Mutating a nanobody against an LXG domain

The target was the LXG domain of a WXG superfamily protein from Bacillota.

Target sequence: MRVKILEHELELANQLSAIEQLFMAIEEKLKDTGYAFTSLTVDGEKIETDYVLYLSQRIGEIKEIEVGVESFRTILAEIMASAEDYLGRARPEVEKLSAEFYQGPTEESWHKFTQLLEGLQWLLEVVTTLESYHPEKQNTPGWSGEFDEKIKQLQEALQNSDHVLLGDLLQYEISPLFSAIDKEIKELMKTEGYANDPN

Starting nanobody, numbered sequentially along the chain: QVQLVESGGGLVQAGGSLRLSCAASGRTSRITLMGWFRQAPGKEREFVAVVRLSDGSTDYAHSVKGRFTISRDNAKNTVYLQMNSLKPEDTAVYYCAVEVGRFGTGPLLYWGQGTQVTVSS

Predicted starting complex, target first:
């Protein structure tokens, strides 16, 4: 099968192993180009999700794959906007949840905590990505290292069923971390020109 | 950065049933797809079943449709493959696979170590 990535063209065998080779080639060819992977067009059909499933079902018959790309700065702007939206909704909920843990958590409190852990893991991926593309803005292991440490502390307190410690971690560690990340994202958007451009 | 642990393989007579499980751990928030592939001796690895994490929808290889059922436990990041009406041709090493999204570079594909399923006639 023929694969087009930017101005590059390569040939891959119509075998299941070519799926990994395809994504390795995408990573290599897009490195340091300012473009990010967004989609595949497989024999004229554009797909934006479920790549492994789609390709594996058709691997023996695929003739051509075109790799879709987008400006990396555009994608980072979208991710930062999503993180700001999350932080705006999550910060007041973290403070409420902290108070719930001090007062004795309910089944609903534990459900909210599980959702928070999922949000924290997602936010860690955002921060890790920003660090990779803006290393001069922070020390390594900057934000991602501090973030990962606080997640570990939450998980340890959870294992010990230490409700007061969970409340303290939410109030004094997580809430200030969210405020600091929100501030840094806003500053990065302002100084690096990631702000959304109206028309 | 994602680890997969498979279990539930074994020996079973034709017409029998087995249930495979695959637990994902590590950075699981970016998993978009979980599923199963298999490799019979002397053959290429082939698709079996998948579940999409976005909406819970499933898809199956034609050879297993109606006999196999994939399901997911959201709380445990675990996928199951219920295999009913097993046939000797279902004999293979079964591999769990996950698709993990990445910003800017395309997905990563993680494989489990595989679990042997043997169907005797």
């Amino acid at each position: 099968m023929r694969v087009k990535i930017l101005e590059h063209e390569l040939e891959l065998a119509n075998q299941l192993s070519a799926i990994e080779q395809l994504f390795m080639a995408i990573e290599e060819k897009l490195k340091d180009t300012g473009y990010a992977f967004t989609s595949l067009t497989v024999d004229g059909e554009k797909i934006e999700t479920d790549y492994v499933l789609y390709l594996s079902q058709r691997i023996g018959e695929i003739k051509e794959i075109e790799v879709g790309v987008e400006s990396f700065r555009t994608i980072l702007a979208e991710i930062m906007a999503s993180a700001e939206d999350y932080l705006g909704r999550a910060r007041p909920e973290v403070e409420k949840l902290s108070a719930e843990f001090y007062q004795g958590p309910t089944e609903e409190s534990w459900h909210k905590f599980t959702q928070l852990l999922e949000g924290l893991q997602w936010l860690l991926e955002v921060v890790t990505t920003l660090e990779s593309y803006h290393p001069e803005k922070q020390n390594t292991p900057g934000w991602s290292g501090e973030f990962d440490e606080k997640i570990k502390q939450l998980q340890e307190a959870l294992q010990n069923s230490d409700h007061v410690l969970l409340g303290d971690l939410l109030q004094y560690e997580i809430s200030p971390l969210f405020s600091a990340i929100d501030k840094e994202i806003k500053e990065l958007m302002k100084t690096e020109g990631y702000a959304n451009d109206p028309n | 950065q994602v680890q997969l642990v498979e279990s539930g393989g074994g020996l079973v007579q034709a017409g029998g049933s087995l249930r495979l499980s695959c637990a994902a751990s590590g950075r699981t928030s970016r998993i978009t797809l979980m599923g199963w592939f298999r490799q019979a001796p002397g053959k290429e690895r082939e698709f079996v079943a998948v579940v999409r994490l976005s909406d819970g929808s499933t898809d199956y290889a034609h050879s297993v449709k109606g006999r196999f059922t994939i399901s997911r436990d959201n709380a445990k990041n675990t996928v199951y493959l219920q295999m009913n009406s097993l046939k000797p041709e279902d004999t293979a090493v079964y591999y769990c696979a996950v698709e993990v999204g990445r910003f800017g570079t395309g997905p990563l594909l993680y494989w489990g170590q595989g679990t042997q399923v043997t169907v005797s006639s």

All binding outcomes were computed from predicted structures, and nothing was measured.

1. Predicted binding to the target under L33F was preserved. In the binder's CDR1, Leu33 had rested against target Asp50 and Leu53, whereas phenylalanine met target Val52. The new hydrophobic contact may have offset those lost. The starting design remained the reference, meaning the best design so far.

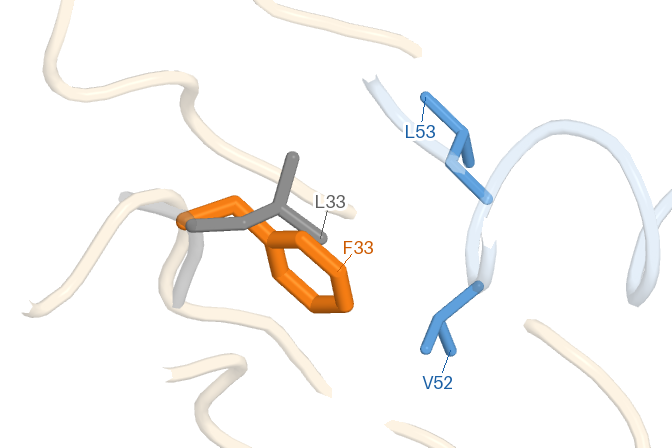
L33F near target Val52 and Leu53, with the old binder overlaid on the new pose, the old side chain gray, the new one orange and target residues blue. The close-ups each come from a single predicted structure, whose polar contacts are dashed; the discussion ignores those that don't recur across predictions.

2. Under D59H, modelled binding was essentially unaffected. Histidine kept this CDR2 position in contact with target Leu53 but gave up the aspartate's hydrogen bond to target Gln57. That bond appeared dispensable, and the mutation was not kept.

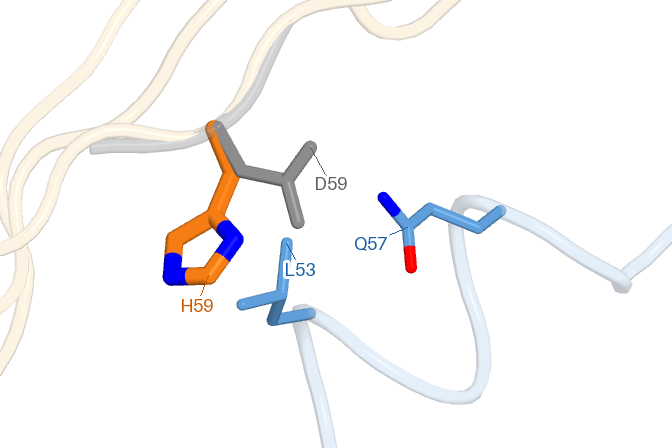
D59H near target Leu53 and Gln57, with the old binder overlaid on the new pose.

3. The L33Q variant was compared with the reference, and its predicted binding was judged equivalent. Glutamine replaced the leucine's packing with a hydrogen bond to target Asp50, while binder Glu99 lost its bonds to the target backbone. Position 33 thus seemed to tolerate both aromatic and polar side chains. Leucine stayed.

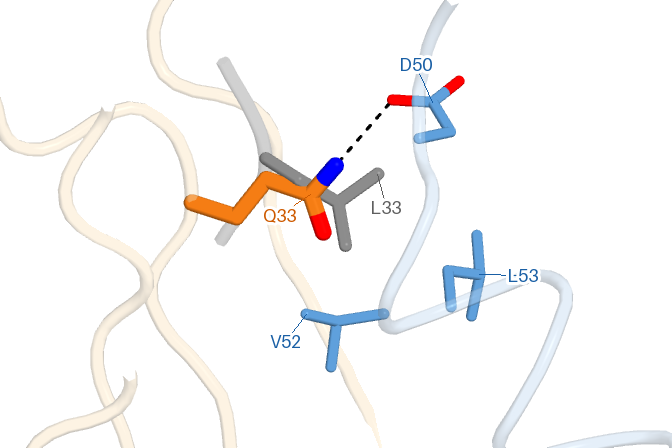
L33Q beside target Asp50, Val52 and Leu53.

4. In the modelled complex, the L109G variant bound less favorably than the reference. Leu109 in CDR3 had lain against target Glu20 and Val52, and glycine, lacking a side chain, made no lasting contact. Uncovering this patch probably caused the decline.

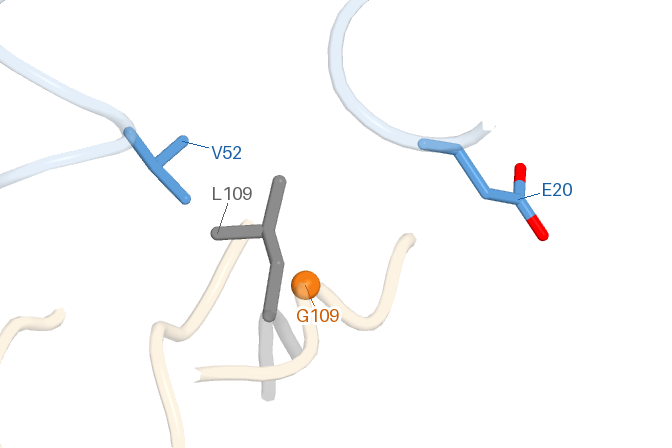
L109G beside target Glu20 and Val52.

5. Predicted binding under P107V was impaired. Pro107 in CDR3 had nestled among target Phe23, Phe37 and Tyr51, but the valine variant could not be placed reliably. Since valine is also nonpolar, this aromatic cluster may favor proline's compact ring and restricted backbone.

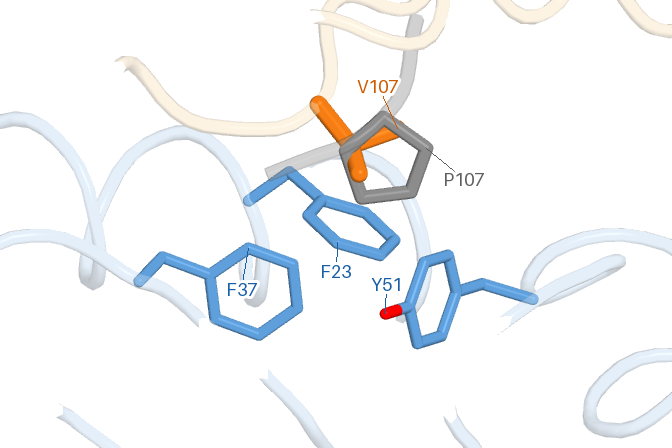
P107V with target Phe23, Phe37 and Tyr51.

6. Under E99L, computed binding was far worse. Glu99 in CDR3 had accepted hydrogen bonds from the backbone of target Tyr51 and Val52, which leucine cannot do, and no dependable pose emerged. Those bonds had vanished harmlessly under L33Q, however, so their loss alone does not explain the result.

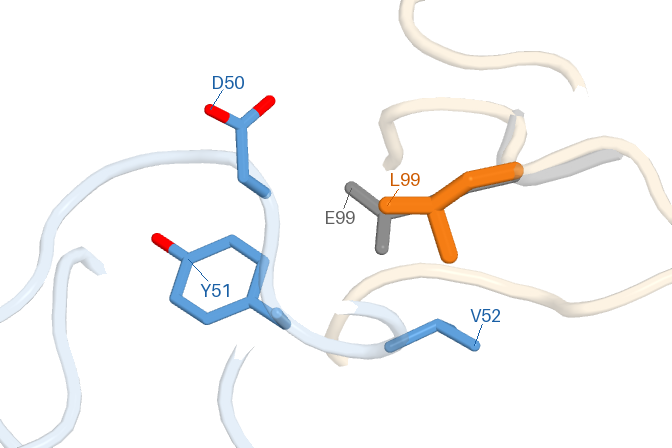
E99L, overlaid on the earlier design's pose, near target Asp50, Tyr51 and Val52.

7. The E99D+F103R variant was set against the reference, and its predicted binding was judged far worse. Its position on the target was uncertain. Aspartate may have been too short to reach the target backbone, while arginine brought charge to where binder Phe103 had met target Ile79, Glu125, Val126 and Thr129, a partly hydrophobic patch. Either mutation could have been responsible.

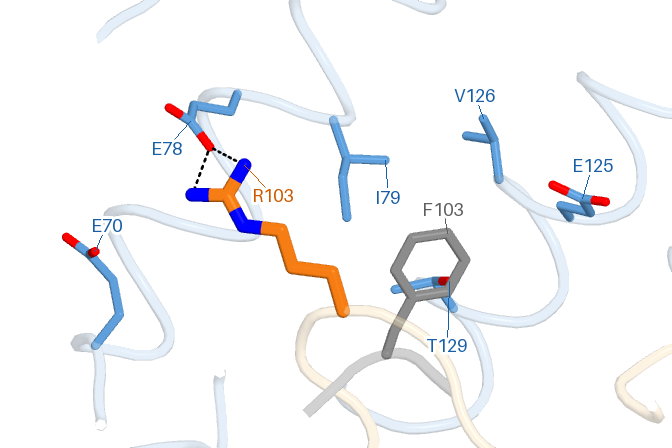
F103R with target Ile79, Glu125, Val126 and Thr129.

8. In simulations, the S29L+G106L variant bound much less favorably than the reference. Ser29 in CDR1 had touched target Gln121, and Gly106 in CDR3 had only grazed target Phe37. With both leucines present, no convincing pose was found. Crowding at either site was plausible, but the effects could not be separated.

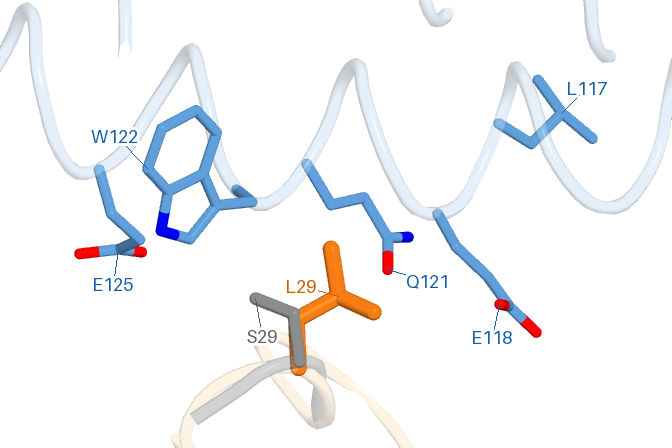
S29L, overlaid on the earlier design's pose, near target Gln121, Trp122 and Glu125.

9. Predicted binding under R30L+G101P was improved. Binder Arg30 had contacted target Glu125; leucine kept that contact and also reached the hydrophobic target Leu124. In CDR3, Pro101 met target Glu125, where glycine had had no steady partner. Nearby, binder Gly26 gained a hydrogen bond to target Lys152 and binder Arg27 engaged target Ser144 and Gly145, although some packing elsewhere was lost. Added nonpolar contact and a stiffer loop may both have helped, and the pair was carried forward as the new reference.

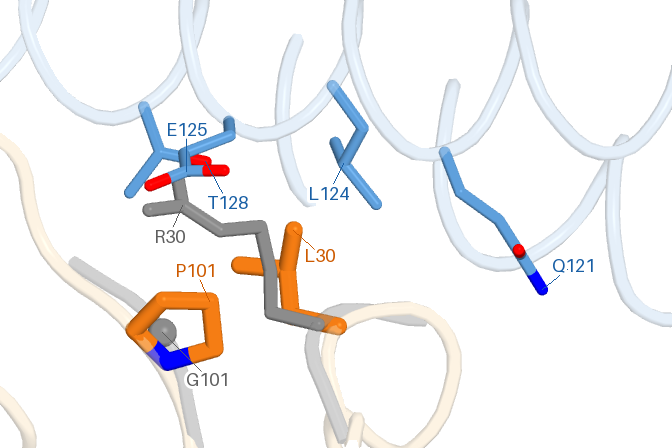
R30L+G101P near target Gln121, Leu124, Glu125 and Thr128, with the old binder overlaid on the new pose.

10. Under G104Y, modelled binding was worse. Tyrosine preserved the hydrogen bond between the CDR3 backbone and that of target Phe37, and added contact with target Thr129. The contacts do not explain the decline, though the loop may need glycine's conformational freedom here.

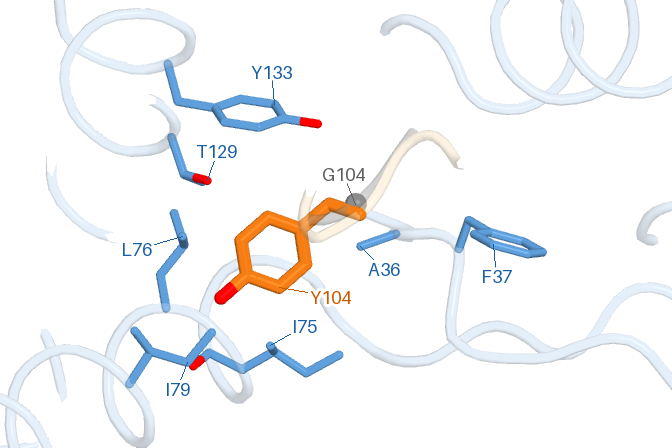
G104Y among target Ala36, Phe37, Thr129 and Tyr133.

11. The P107Y variant was assessed against the reference, and its predicted binding was judged far worse. Binder Pro107 had sat against target Phe23 and Tyr51, whereas the tyrosine variant had no reliable placement. As with valine, losing proline's shape probably mattered, and the larger ring may also have crowded the site.

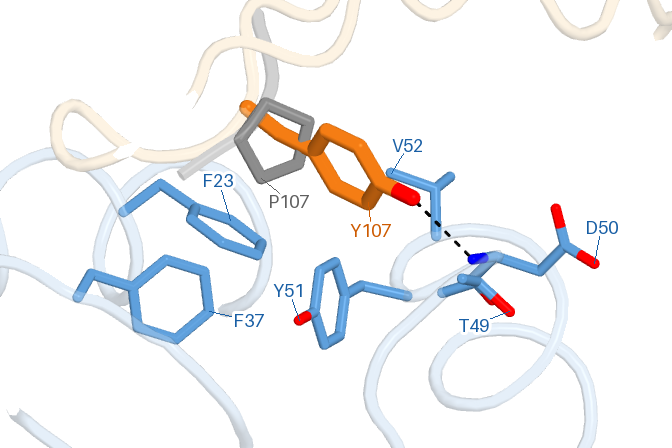
P107Y with target Phe23, Phe37, Tyr51 and Val52.

12. In the modelled complex, the R27W variant bound less favorably than the reference. Arg27 in CDR1 had formed a hydrogen bond with target Ser144 and lain along target Gly145 and Asp148. Tryptophan touched the first two but lost the bond and the aspartate contact. A flexible, positive side chain seemed better suited to this polar, acidic surface.

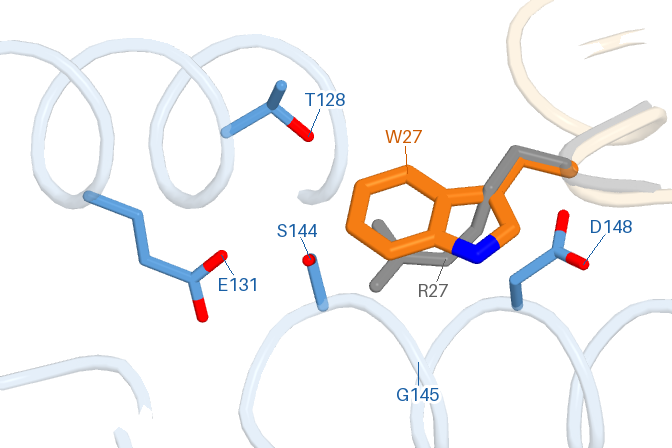
R27W beside target Ser144, Gly145 and Asp148.

13. Predicted binding under F103I was improved. Like phenylalanine, isoleucine contacted target Ile79, Glu125, Val126 and Thr129, so no new partner accounted for the gain. The smaller, branched side chain may have fitted more comfortably among these helical residues while remaining hydrophobic. F103I joined the reference.

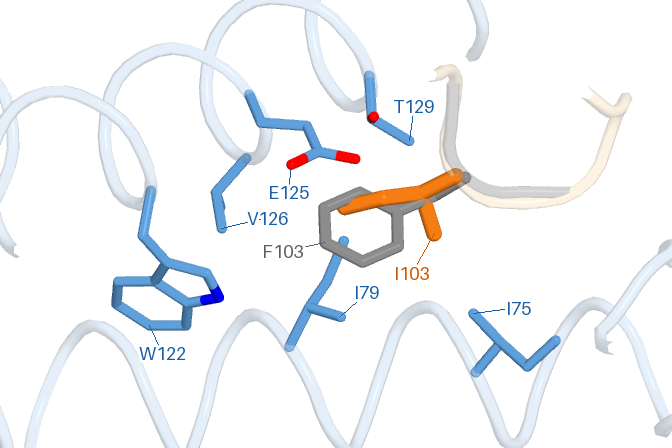
F103I among target Ile79, Glu125, Val126 and Thr129.

14. Under L30I+R102H, computed binding was far worse. Binder Ile30 still touched target Leu124 but no longer Glu125. In CDR3, histidine exchanged the salt bridge between Arg102 and target Glu27 for a hydrogen bond to target Ser132, and binder Ile103 lost contact with target Val126. A mostly neutral histidine would replace that charge pair poorly, although either mutation could have contributed.

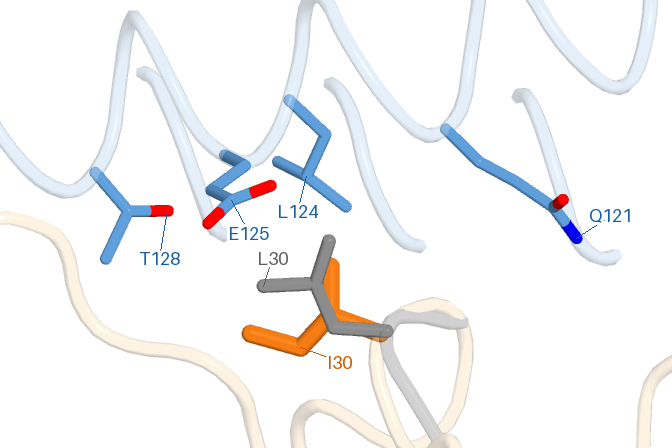
L30I near target Gln121, Leu124, Glu125 and Thr128.

15. The R102G variant was compared with the reference, and its predicted binding was judged much worse. Glycine abolished the salt bridge to target Glu27 and made no stable contact in return, while binder Leu33 and Leu109 each lost some packing. This single mutation suggested that Arg102 anchored the loop, and that its loss could also explain much of the preceding result.

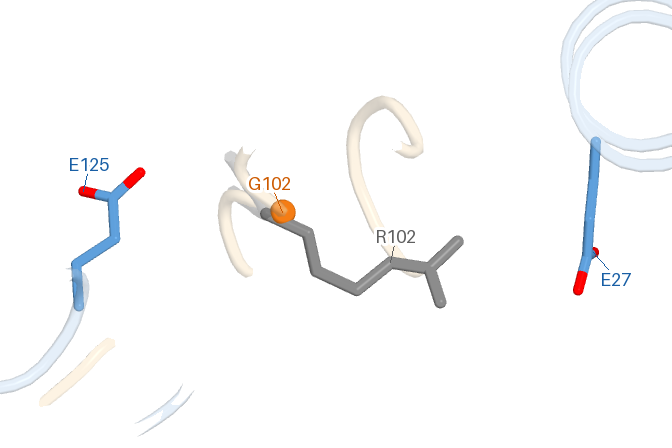
R102G with target Glu27 and Glu125.

16. In simulations, the G106P variant bound far more favorably than the reference. Binder Gly106 had merely brushed target Phe23 and Phe37, whereas proline settled against both and against target Ile26 and Glu27. Its ring probably filled a largely hydrophobic hollow while stiffening CDR3. The earlier variant with leucine here had fared badly, so compactness may matter, though it had also carried S29L. G106P was adopted into the reference.

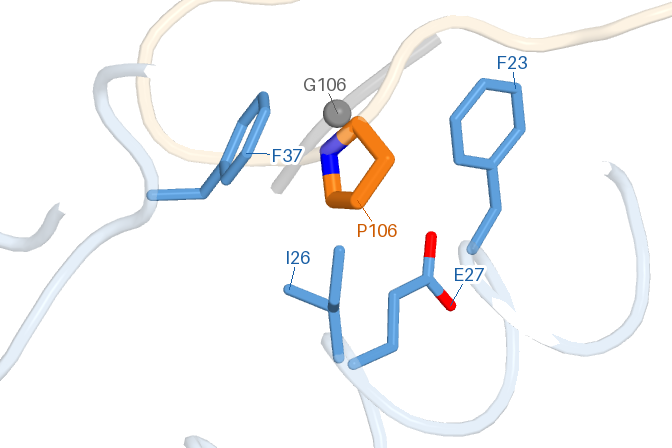
G106P among target Phe23, Ile26, Glu27 and Phe37.

17. Predicted binding under S29K was impaired. By this stage, binder Ser29 was hydrogen bonded to the side chain and backbone of target Asp148 and touched target Ile151. Lysine engaged target Gln155 instead, and binder Gly26 lost its bond to target Lys152. Although its charge complements aspartate, lysine was probably too long to preserve the close approach that serine allowed.

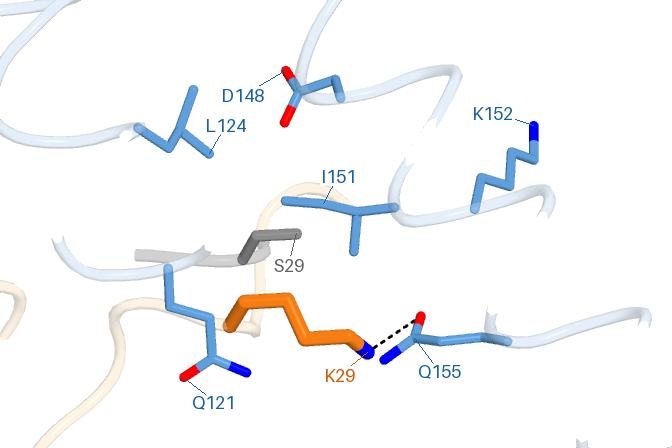
S29K near target Asp148, Ile151, Lys152 and Gln155.

18. Under L30K+S54V, modelled binding was worse. Binder Lys30 kept contact with target Glu125 but lost Leu124, and the adjacent binder Ser29 lost part of its bonding to target Asp148. Position 54 in CDR2 made no steady contact with either side chain. The contacts pointed toward the loss of leucine, although neither mutation was tested alone.

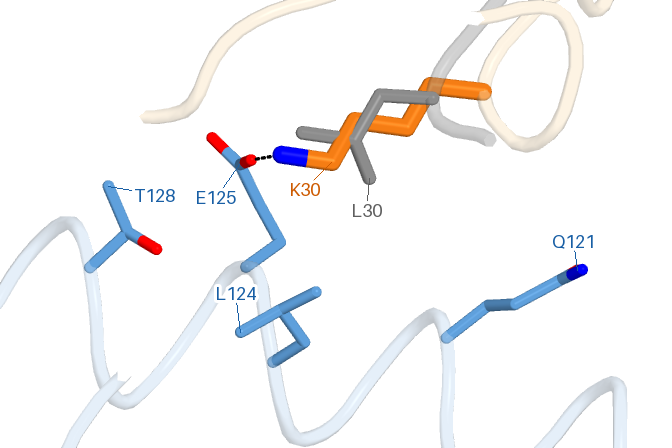
L30K near target Gln121, Leu124, Glu125 and Thr128.

The best design overall was R30L+G101P+F103I+G106P. It was predicted to bind far better than the starting nanobody, and its interface was modelled with confidence.

Final sequence: QVQLVESGGGLVQAGGSLRLSCAASGRTSLITLMGWFRQAPGKEREFVAVVRLSDGSTDYAHSVKGRFTISRDNAKNTVYLQMNSLKPEDTAVYYCAVEVPRIGTPPLLYWGQGTQVTVSS

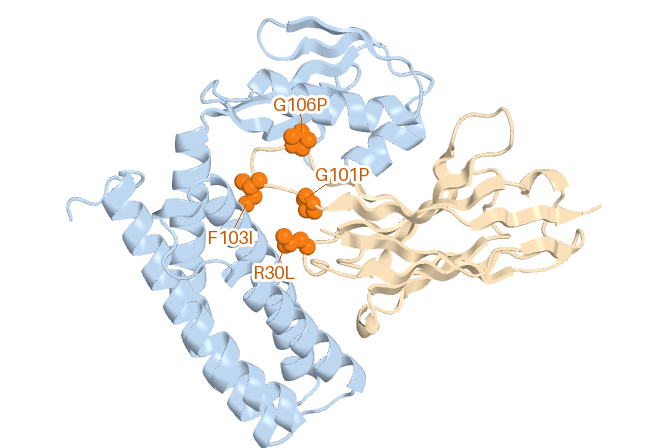
The final complex, with the target pale blue, the binder pale orange and side chains that differ from the start as orange spheres.

The predictions favor a binder whose CDR3 combines compact nonpolar side chains with charged anchors. Pro106 and Pro107 cover the aromatic patch around target Phe23, Ile103 fits between target Ile79 and Val126, and Leu109 covers target Val52. Arg102 pairs with target Glu27, while Glu99 and the flexible Gly104 bond to the target backbone. In CDR1, the models favor Arg27 and a small, polar Ser29 near target Asp148, along with a hydrophobic Leu30 at target Leu124, whose benefit was seen only together with binder Pro101. Binder positions 33 and 59 appear tolerant. The predictions argue against removing the charges at binder positions 99 and 102, replacing Pro107, stripping the side chain from 109, or putting tryptophan at 27, long side chains at 29 or a bulky ring at 104.